The target is a CARDB domain-containing protein from Halodesulfurarchaeum.

Target sequence: MERRTVLRATGTVLLGLTAGCLGDDEPEFMLRVVNQNFGAGPDGNLTVWVTVSNPGNERQSGTVYVKADLNDDSMVRVRDVTLDAHETTEIQITYDQVYDDVTSFTLDASVEESE

Starting antibody Fv, numbered sequentially along each chain: VH: EVQLVQSGAEVKKPGESLKISCKGSGYTSKYPWIGWVRQMPGKGLEWMGIIDPVNSDTRYSPSFQGQVTISADKSITTAYLQWSSLKASDTAMYYCARPLDVNYPNDLGLWGQGTLVTVSS VL: DIVMTQTPLSSPVTLGQPASISCRSSQSVLEKGIELLASWLQQRPGQPPRLLIYENSLRASGVPDRFSGSGAGTDFTLKISRVEAEDVGVYYCMQGLLRTYTFGGGTKVEIK

A model of the two together, with the target as the first chain:
């Protein structure tokens, strides 16, 4: 269950009340997964590559959730990322599984704002 | 080489304030978060909190929330740990640490040399 | 909160013999199904901690092959295949997910 704070105080009247001087200072979360792929890594193990991009104008932090079903076992790994404006990065996850022995694999990567 | 360099040892009296530092150097392009760890004499490691020195986004261990202040100066990639009023029980070695790689945030792979803080009357 | 419980507290070992250190987490999976993975630190006397193993089994750069790690569910193990004099120190397991960190209580390895 999501227990994340409401730090991006939506509808914050305080900001609105003071904002004759304050606009909306809370930038929209912009980080996006723009590619995901898998294959054999250099060690021969199942490896996932996820490309994350910040198309926005502000440095942002997010948590990448890599949801996988490997040989009918479900697992989630996470990577914390921090990207400057217009930055793109690639993350890599190596599983303890020889790639040639994989019988089924599904992958779904997403990124969410860090709490 | 990527390094974390901490400020020198401190000898203080109870009630005094203190601010110690941890400066990142080298080619640490995308992993600016710096954590603080306490080790009391003869004891194990205790995580205190972590900070992004660029934007000061901070996360405290519940045990240390309100007990210390973690801050940063983004212009020099430096994190700070500070007390407003030291107690004798604050005597410990304090380490800064960070993950080695943006892709392995669940490790603390790079450690500073430590700052010994001694608080005694 | 995740608790990491280490055993043994002390492991006196004859030079050249193996050592095995266990760590158990209070949970195997975090919220949202996140897999818990362990890292291992070595702290030699008078030195800062040093990362040995991360993500259960991956050796950090410069760590000798005699160190190996494994993990399944809530159970994590660090093994030293042949203890050398330079391996004396305290070993800590840890986990660090979502920018929070928890350490085990430590295991002192010493030569008997």

All structures and outcomes here are computed predictions, untested by experiment.

## Mutant 1

Q: VL Thr100, in CDR-L3, has no steady contact with the target. What happens on changing threonine 100 to arginine?

A: Predicted affinity is about the same, so the starting design remains the parent. Arginine finds no lasting partner either.

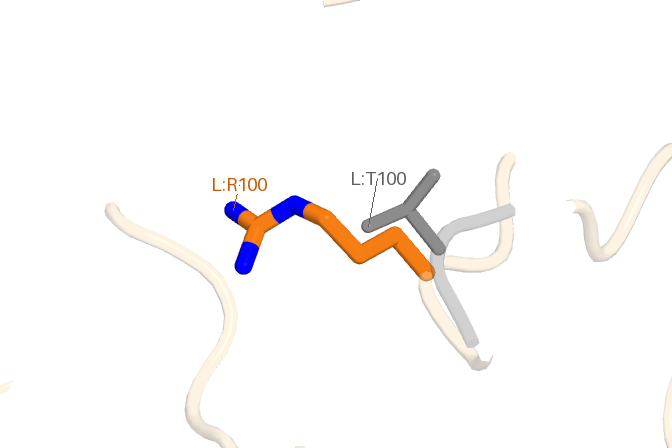
VL threonine 100 to arginine, with the old side chain gray and the new one orange; target residues, blue elsewhere, are too distant to be drawn. These views use one predicted model apiece and draw its polar contacts as dashes; the text follows the consensus of the predictions, so the two can differ.

## Mutant 2

Q: VL Lys32, in CDR-L1, rests against target Tyr65 and forms a salt bridge with target Glu112. What follows from changing lysine 32 to glutamate?

A: The mutant is predicted to bind about as well, and the parent stays. Glutamate gives up both contacts and only grazes target Val76, suggesting that this salt bridge contributes little.

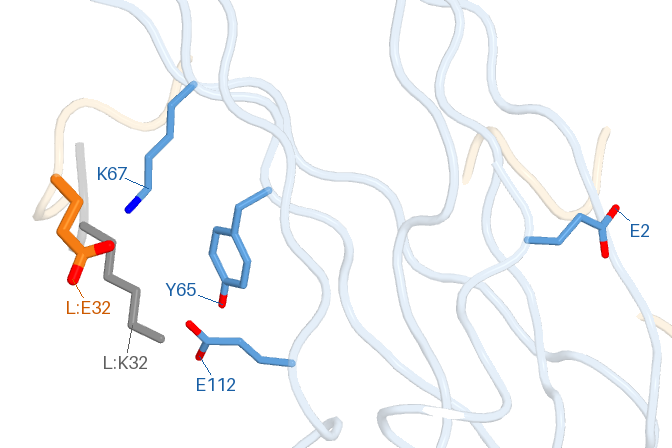
VL lysine 32 to glutamate, with target Tyr65, Lys67 and Glu112.

## Mutant 3

Q: VH Tyr31, in CDR-H1, makes no consistent target contact. How does tyrosine 31 to phenylalanine fare?

A: The replacement is computed to be neutral and is not kept. Phenylalanine also lacks a partner. Two hydrogen bonds disappear without evident cost, from VH Trp33 to target Thr82 and from VL Arg99 to target Ser114.

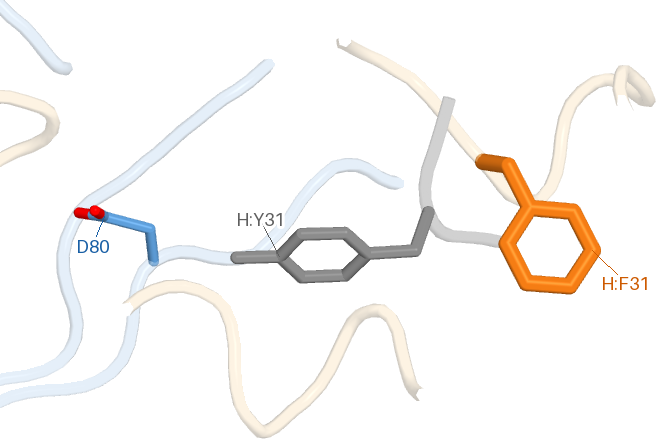
VH tyrosine 31 to phenylalanine, with target Asp80.

## Mutant 4

Q: VL Ile34, in CDR-L1, lies against target Tyr65 and Val78. What does isoleucine 34 to tryptophan do?

A: Expected affinity hardly moves, and the parent stays. The larger ring keeps both contacts and reaches target Val76, but VL Lys32 loses its partners. Gains and losses may cancel.

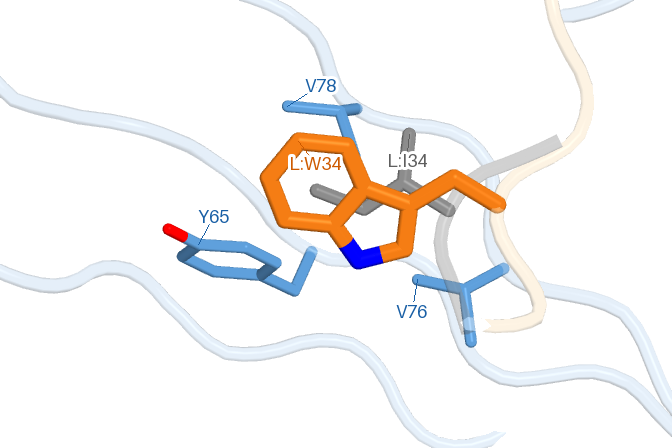
VL isoleucine 34 to tryptophan, with target Tyr65, Val76 and Val78.

## Mutant 5

Q: VL Lys32 meets target Tyr65 and Glu112. What is the effect of lysine 32 to arginine?

A: Predicted binding is similar, so lysine remains. Arginine preserves both contacts and adds a hydrogen bond to target Tyr65, but sits near the like charge of target Lys67. Since glutamate is also tolerated, charge seems unimportant here.

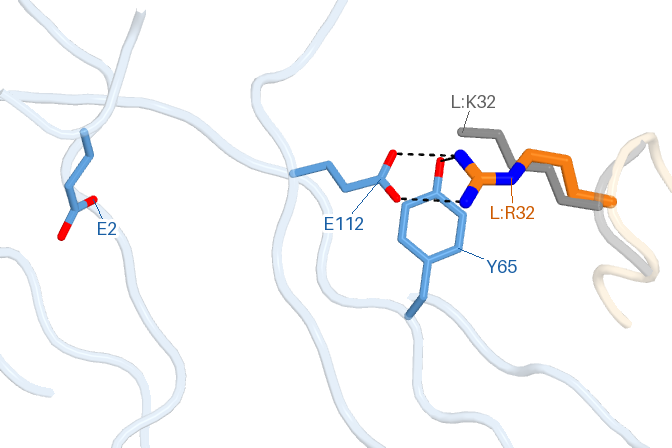
VL lysine 32 to arginine, with target Glu2, Tyr65 and Glu112.

## Mutant 6

Q: VH Pro105, in CDR-H3, leans on target Arg79 and Asp80. How does proline 105 to glutamate fare?

A: The mutant is predicted to bind more tightly and becomes the parent. Glutamate touches target Asp80 and Val81, hydrogen-bonds to target Thr82, and pairs its backbone with that of Asp80. VH Val102 and Asn103 gain hydrogen bonds too, although VL Arg99 loses its salt bridge to target Asp80. Glutamate has the backbone NH that proline lacks, which may help this parent's loop settle along the target strand.

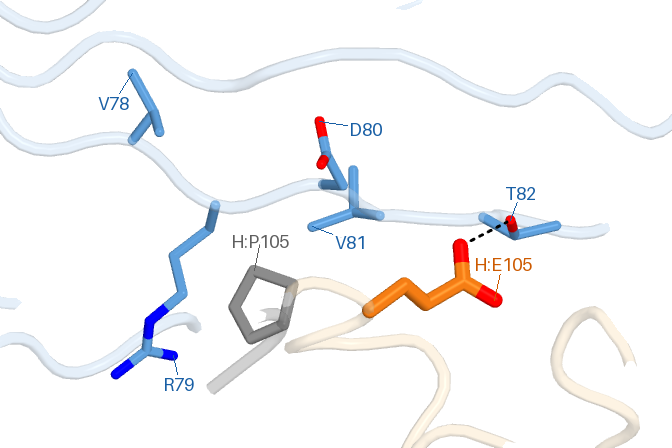
VH proline 105 to glutamate, with target Val78 through Thr82.

## Mutant 7

Q: VH Pro99, at the base of CDR-H3, has no steady target partner. What follows from proline 99 to glycine?

A: Predicted affinity is higher, and glycine is carried forward. It makes no stable contact itself, but the VH Asn103 backbone bonds to target Arg79 and VL Glu55 gains a salt bridge with target Arg77, while VH Glu105 releases target Asp80. Added flexibility probably lets the loop reseat.

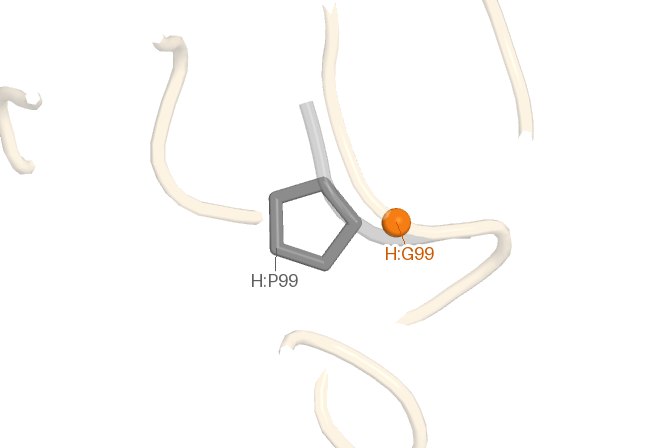
VH proline 99 to glycine, with no target residue near enough to draw.

## Mutant 8

Q: VH Val102, in CDR-H3, touches target Thr82, and VL Ile34 touches target Tyr65 and Val78. What happens with VH valine 102 to leucine plus VL isoleucine 34 to leucine?

A: The pair is expected to reduce affinity and is dropped. Both leucines keep the old contacts, with VH Leu102 adding a backbone hydrogen bond to target Thr82 and VL Leu34 reaching target Val76. VH Asn103 loses its bond to target Arg79, but the contacts do not clearly explain the decline, and neither replacement can be singled out.

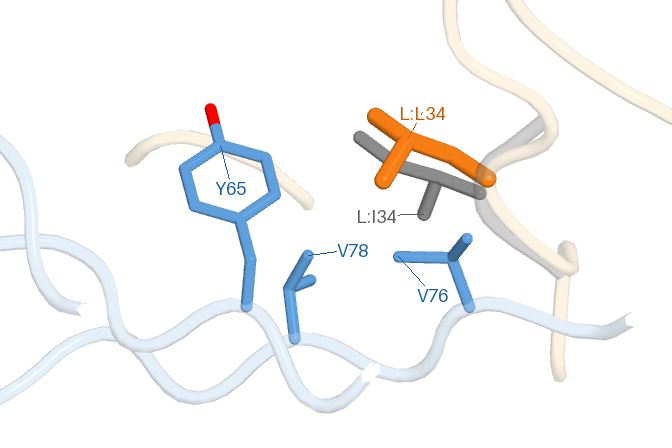
VL isoleucine 34 to leucine, with target Tyr65, Val76 and Val78.

## Mutant 9

Q: VH Trp33, in CDR-H1, hydrogen-bonds to target Ser61 and Thr82. What does tryptophan 33 to tyrosine do?

A: The mutant is predicted to bind more weakly, so the parent stays. Tyrosine touches and bonds to target Ser61 but misses Thr82. The larger indole may span these two strands better.

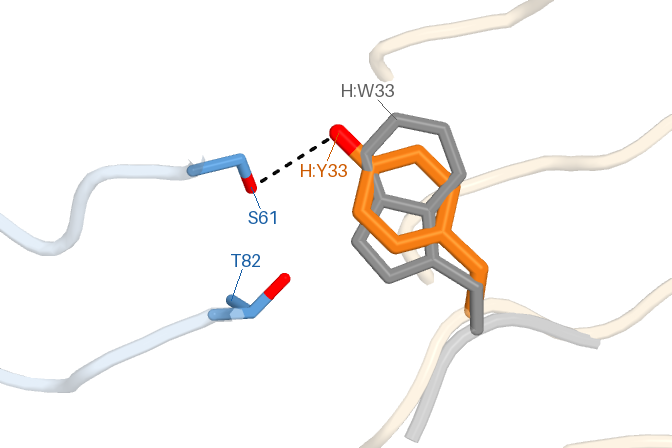
VH tryptophan 33 to tyrosine, with target Ser61 and Thr82.

## Mutant 10

Q: VH Glu105 now hydrogen-bonds to target Thr82. What is the effect of glutamate 105 to proline?

A: Computed affinity is essentially unchanged, and glutamate remains. Proline rests against target Asp80 instead. Glutamate's earlier advantage seems to depend on context, perhaps because VH Gly99 now gives the loop enough freedom.

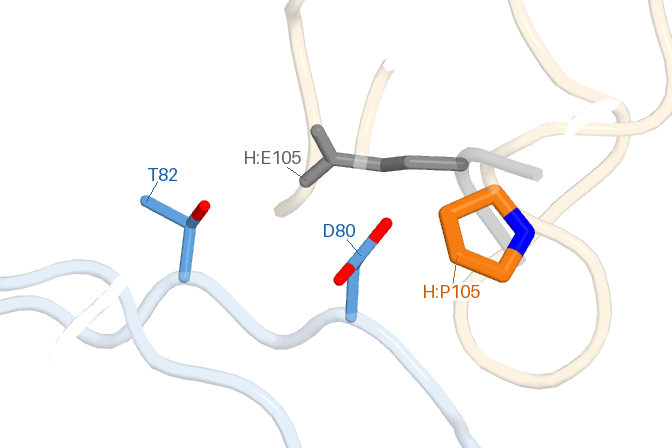
VH glutamate 105 to proline, with target Asp80 and Thr82.

## Mutant 11

Q: VH Lys30 (CDR-H1) and Asp52 (CDR-H2) form salt bridges with target Glu87 and Arg59, respectively. How do lysine 30 to tyrosine and aspartate 52 to glycine fare together?

A: The combination is computed to be unfavorable and is not kept. Neither new residue holds a target contact, the antibody shifts, and VH Trp33 loses both hydrogen bonds, though VH Tyr31 finds new contacts. The charge pairs may help orient VH, but their separate roles are unresolved.

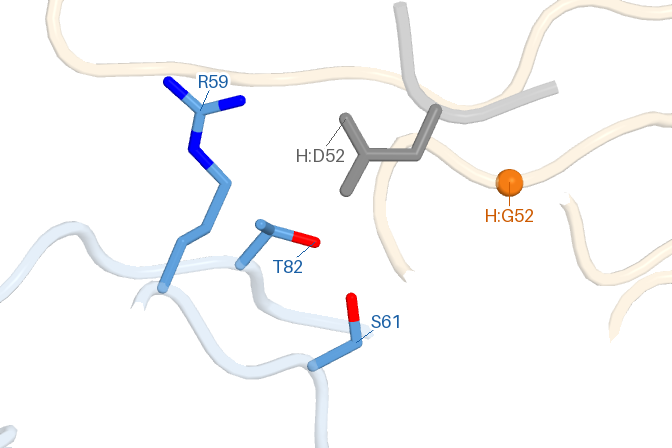
VH aspartate 52 to glycine, with target Arg59, Ser61 and Thr82.

## Mutant 12

Q: VH Trp33 bonds to target Ser61 and Thr82, and VH Asn106, in CDR-H3, to the backbone and side chain of target Asp80. What follows from tryptophan 33 to tyrosine plus asparagine 106 to leucine?

A: Predicted affinity is far lower, and the parent stays. Tyrosine bonds to target Ser61 and touches Thr82, while leucine merely brushes target Arg79. The drop exceeds that with tyrosine alone, probably because leucine's nonpolar side chain cannot replace asparagine's hydrogen bonds.

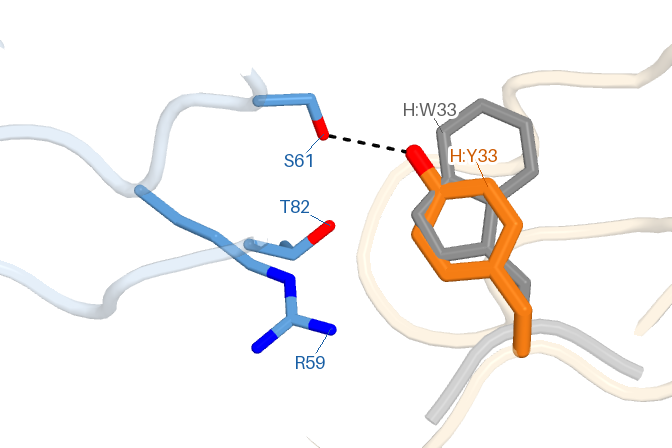
VH tryptophan 33 to tyrosine, with target Arg59, Ser61 and Thr82.

## Mutant 13

Q: VH Val102 touches target Thr82, while VL Tyr101, in CDR-L3, has no steady target contact. What happens with VH valine 102 to tryptophan plus VL tyrosine 101 to alanine?

A: The pair is expected to enhance affinity, and this mutant becomes the parent. Neither new residue holds the target, but VH Lys30 and Asn103 gain hydrogen bonds to the target backbone at Thr82 and Gln92, respectively. The benefit appears indirect and cannot be assigned to either replacement.

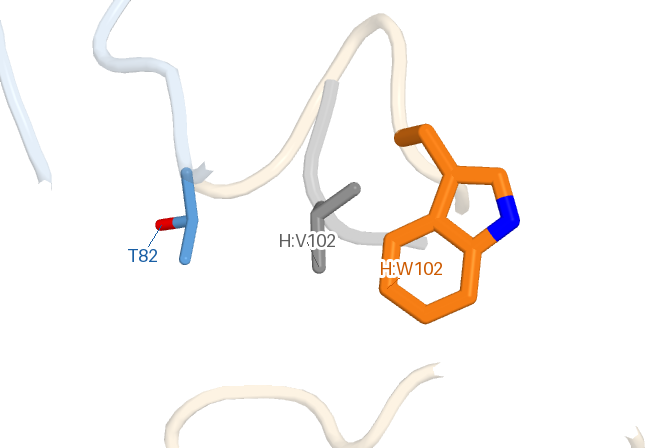
VH valine 102 to tryptophan, with target Thr82.

## Mutant 14

Q: VH Asn103, in CDR-H3, sits against target Ile91 and Gln92, bonding to the latter's backbone and, through its own backbone, to target Arg79. What does asparagine 103 to tyrosine do?

A: The mutant is predicted to bind much more weakly and is dropped. Tyrosine retains only the contact with target Ile91, and the antibody moves. The ring is probably too bulky for a site that suits a small amide.

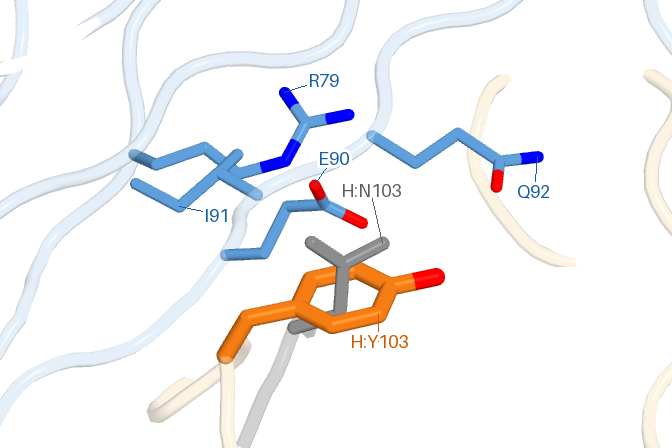
VH asparagine 103 to tyrosine, with target Arg79, Ile91 and Gln92.

## Mutant 15

Q: VL Gly33, in CDR-L1, just skims target Val76. How does glycine 33 to lysine fare?

A: Modelled affinity stays level, so glycine remains. Lysine makes the same faint contact, suggesting that its side chain stays largely outside the interface.

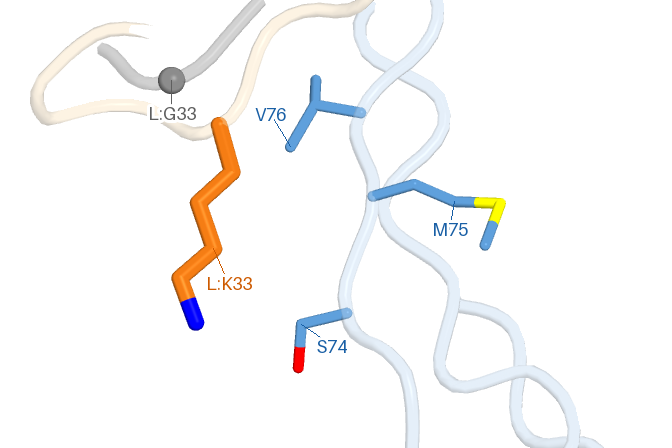
VL glycine 33 to lysine, with target Ser74, Met75 and Val76.

## Mutant 16

Q: VL Arg99, in CDR-L3, lies against target Asp80 and hydrogen-bonds to target Asp80, Val81 and Thr82. What is the effect of arginine 99 to glutamine?

A: The replacement is computed to be strongly unfavorable and is not kept. Glutamine holds only target Asp80, by packing and a backbone hydrogen bond. The antibody shifts, and several VH hydrogen bonds break. The shorter, neutral side chain likely cannot reach far enough along the strand.

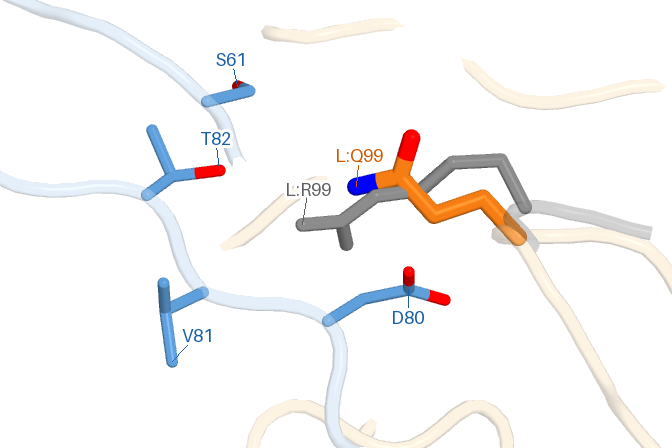
VL arginine 99 to glutamine, with target Ser61, Asp80, Val81 and Thr82.

## The resulting design

Mutant 13 is the best overall and is predicted to bind far more tightly than the start. It carries VH proline 99 to glycine, valine 102 to tryptophan and proline 105 to glutamate, plus VL tyrosine 101 to alanine.

Final sequence: VH: EVQLVQSGAEVKKPGESLKISCKGSGYTSKYPWIGWVRQMPGKGLEWMGIIDPVNSDTRYSPSFQGQVTISADKSITTAYLQWSSLKASDTAMYYCARGLDWNYENDLGLWGQGTLVTVSS VL: DIVMTQTPLSSPVTLGQPASISCRSSQSVLEKGIELLASWLQQRPGQPPRLLIYENSLRASGVPDRFSGSGAGTDFTLKISRVEAEDVGVYYCMQGLLRTATFGGGTKVEIK

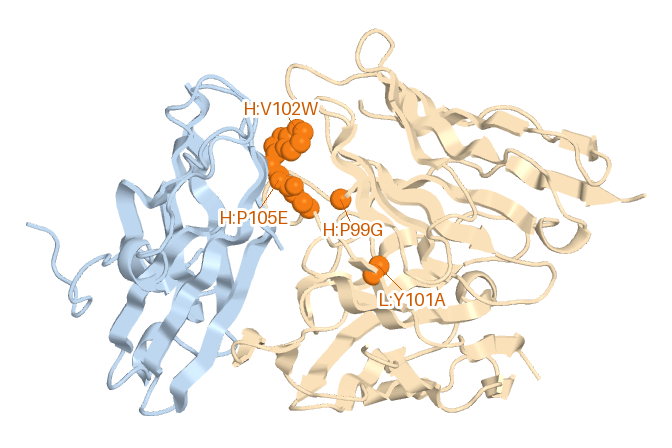
The final complex, with the target pale blue, the antibody pale orange and side chains that differ from the start as orange spheres.

## What this target wants

The predictions favor a binder that hydrogen-bonds along the target strand from Arg79 to Thr82 and to its neighbors. This calls for a long arginine at VL 99, compact polar asparagines at VH 103 and 106, and tryptophan at VH 33. A flexible glycine at VH 99 helps, apparently indirectly, as does VH Trp102 combined with VL Ala101. Once that glycine is present, VH 105 accepts glutamate or proline.

Around this core, acidic VH Asp52 and VL Glu35 and Glu55 meet target Arg59, Arg77 and Arg79, and VH Lys30 meets target Glu87, though none is tested alone. Isoleucine or tryptophan at VL 34 can cover target Tyr65 and Val78, while VL 32, 33 and 100 tolerate changes of charge.

The predictions disfavor tyrosine at VH 33 or 103, glutamine at VL 99, removing the VH 30 and 52 charges together, paired leucines at VH 102 and VL 34, and probably a nonpolar side chain at VH 106.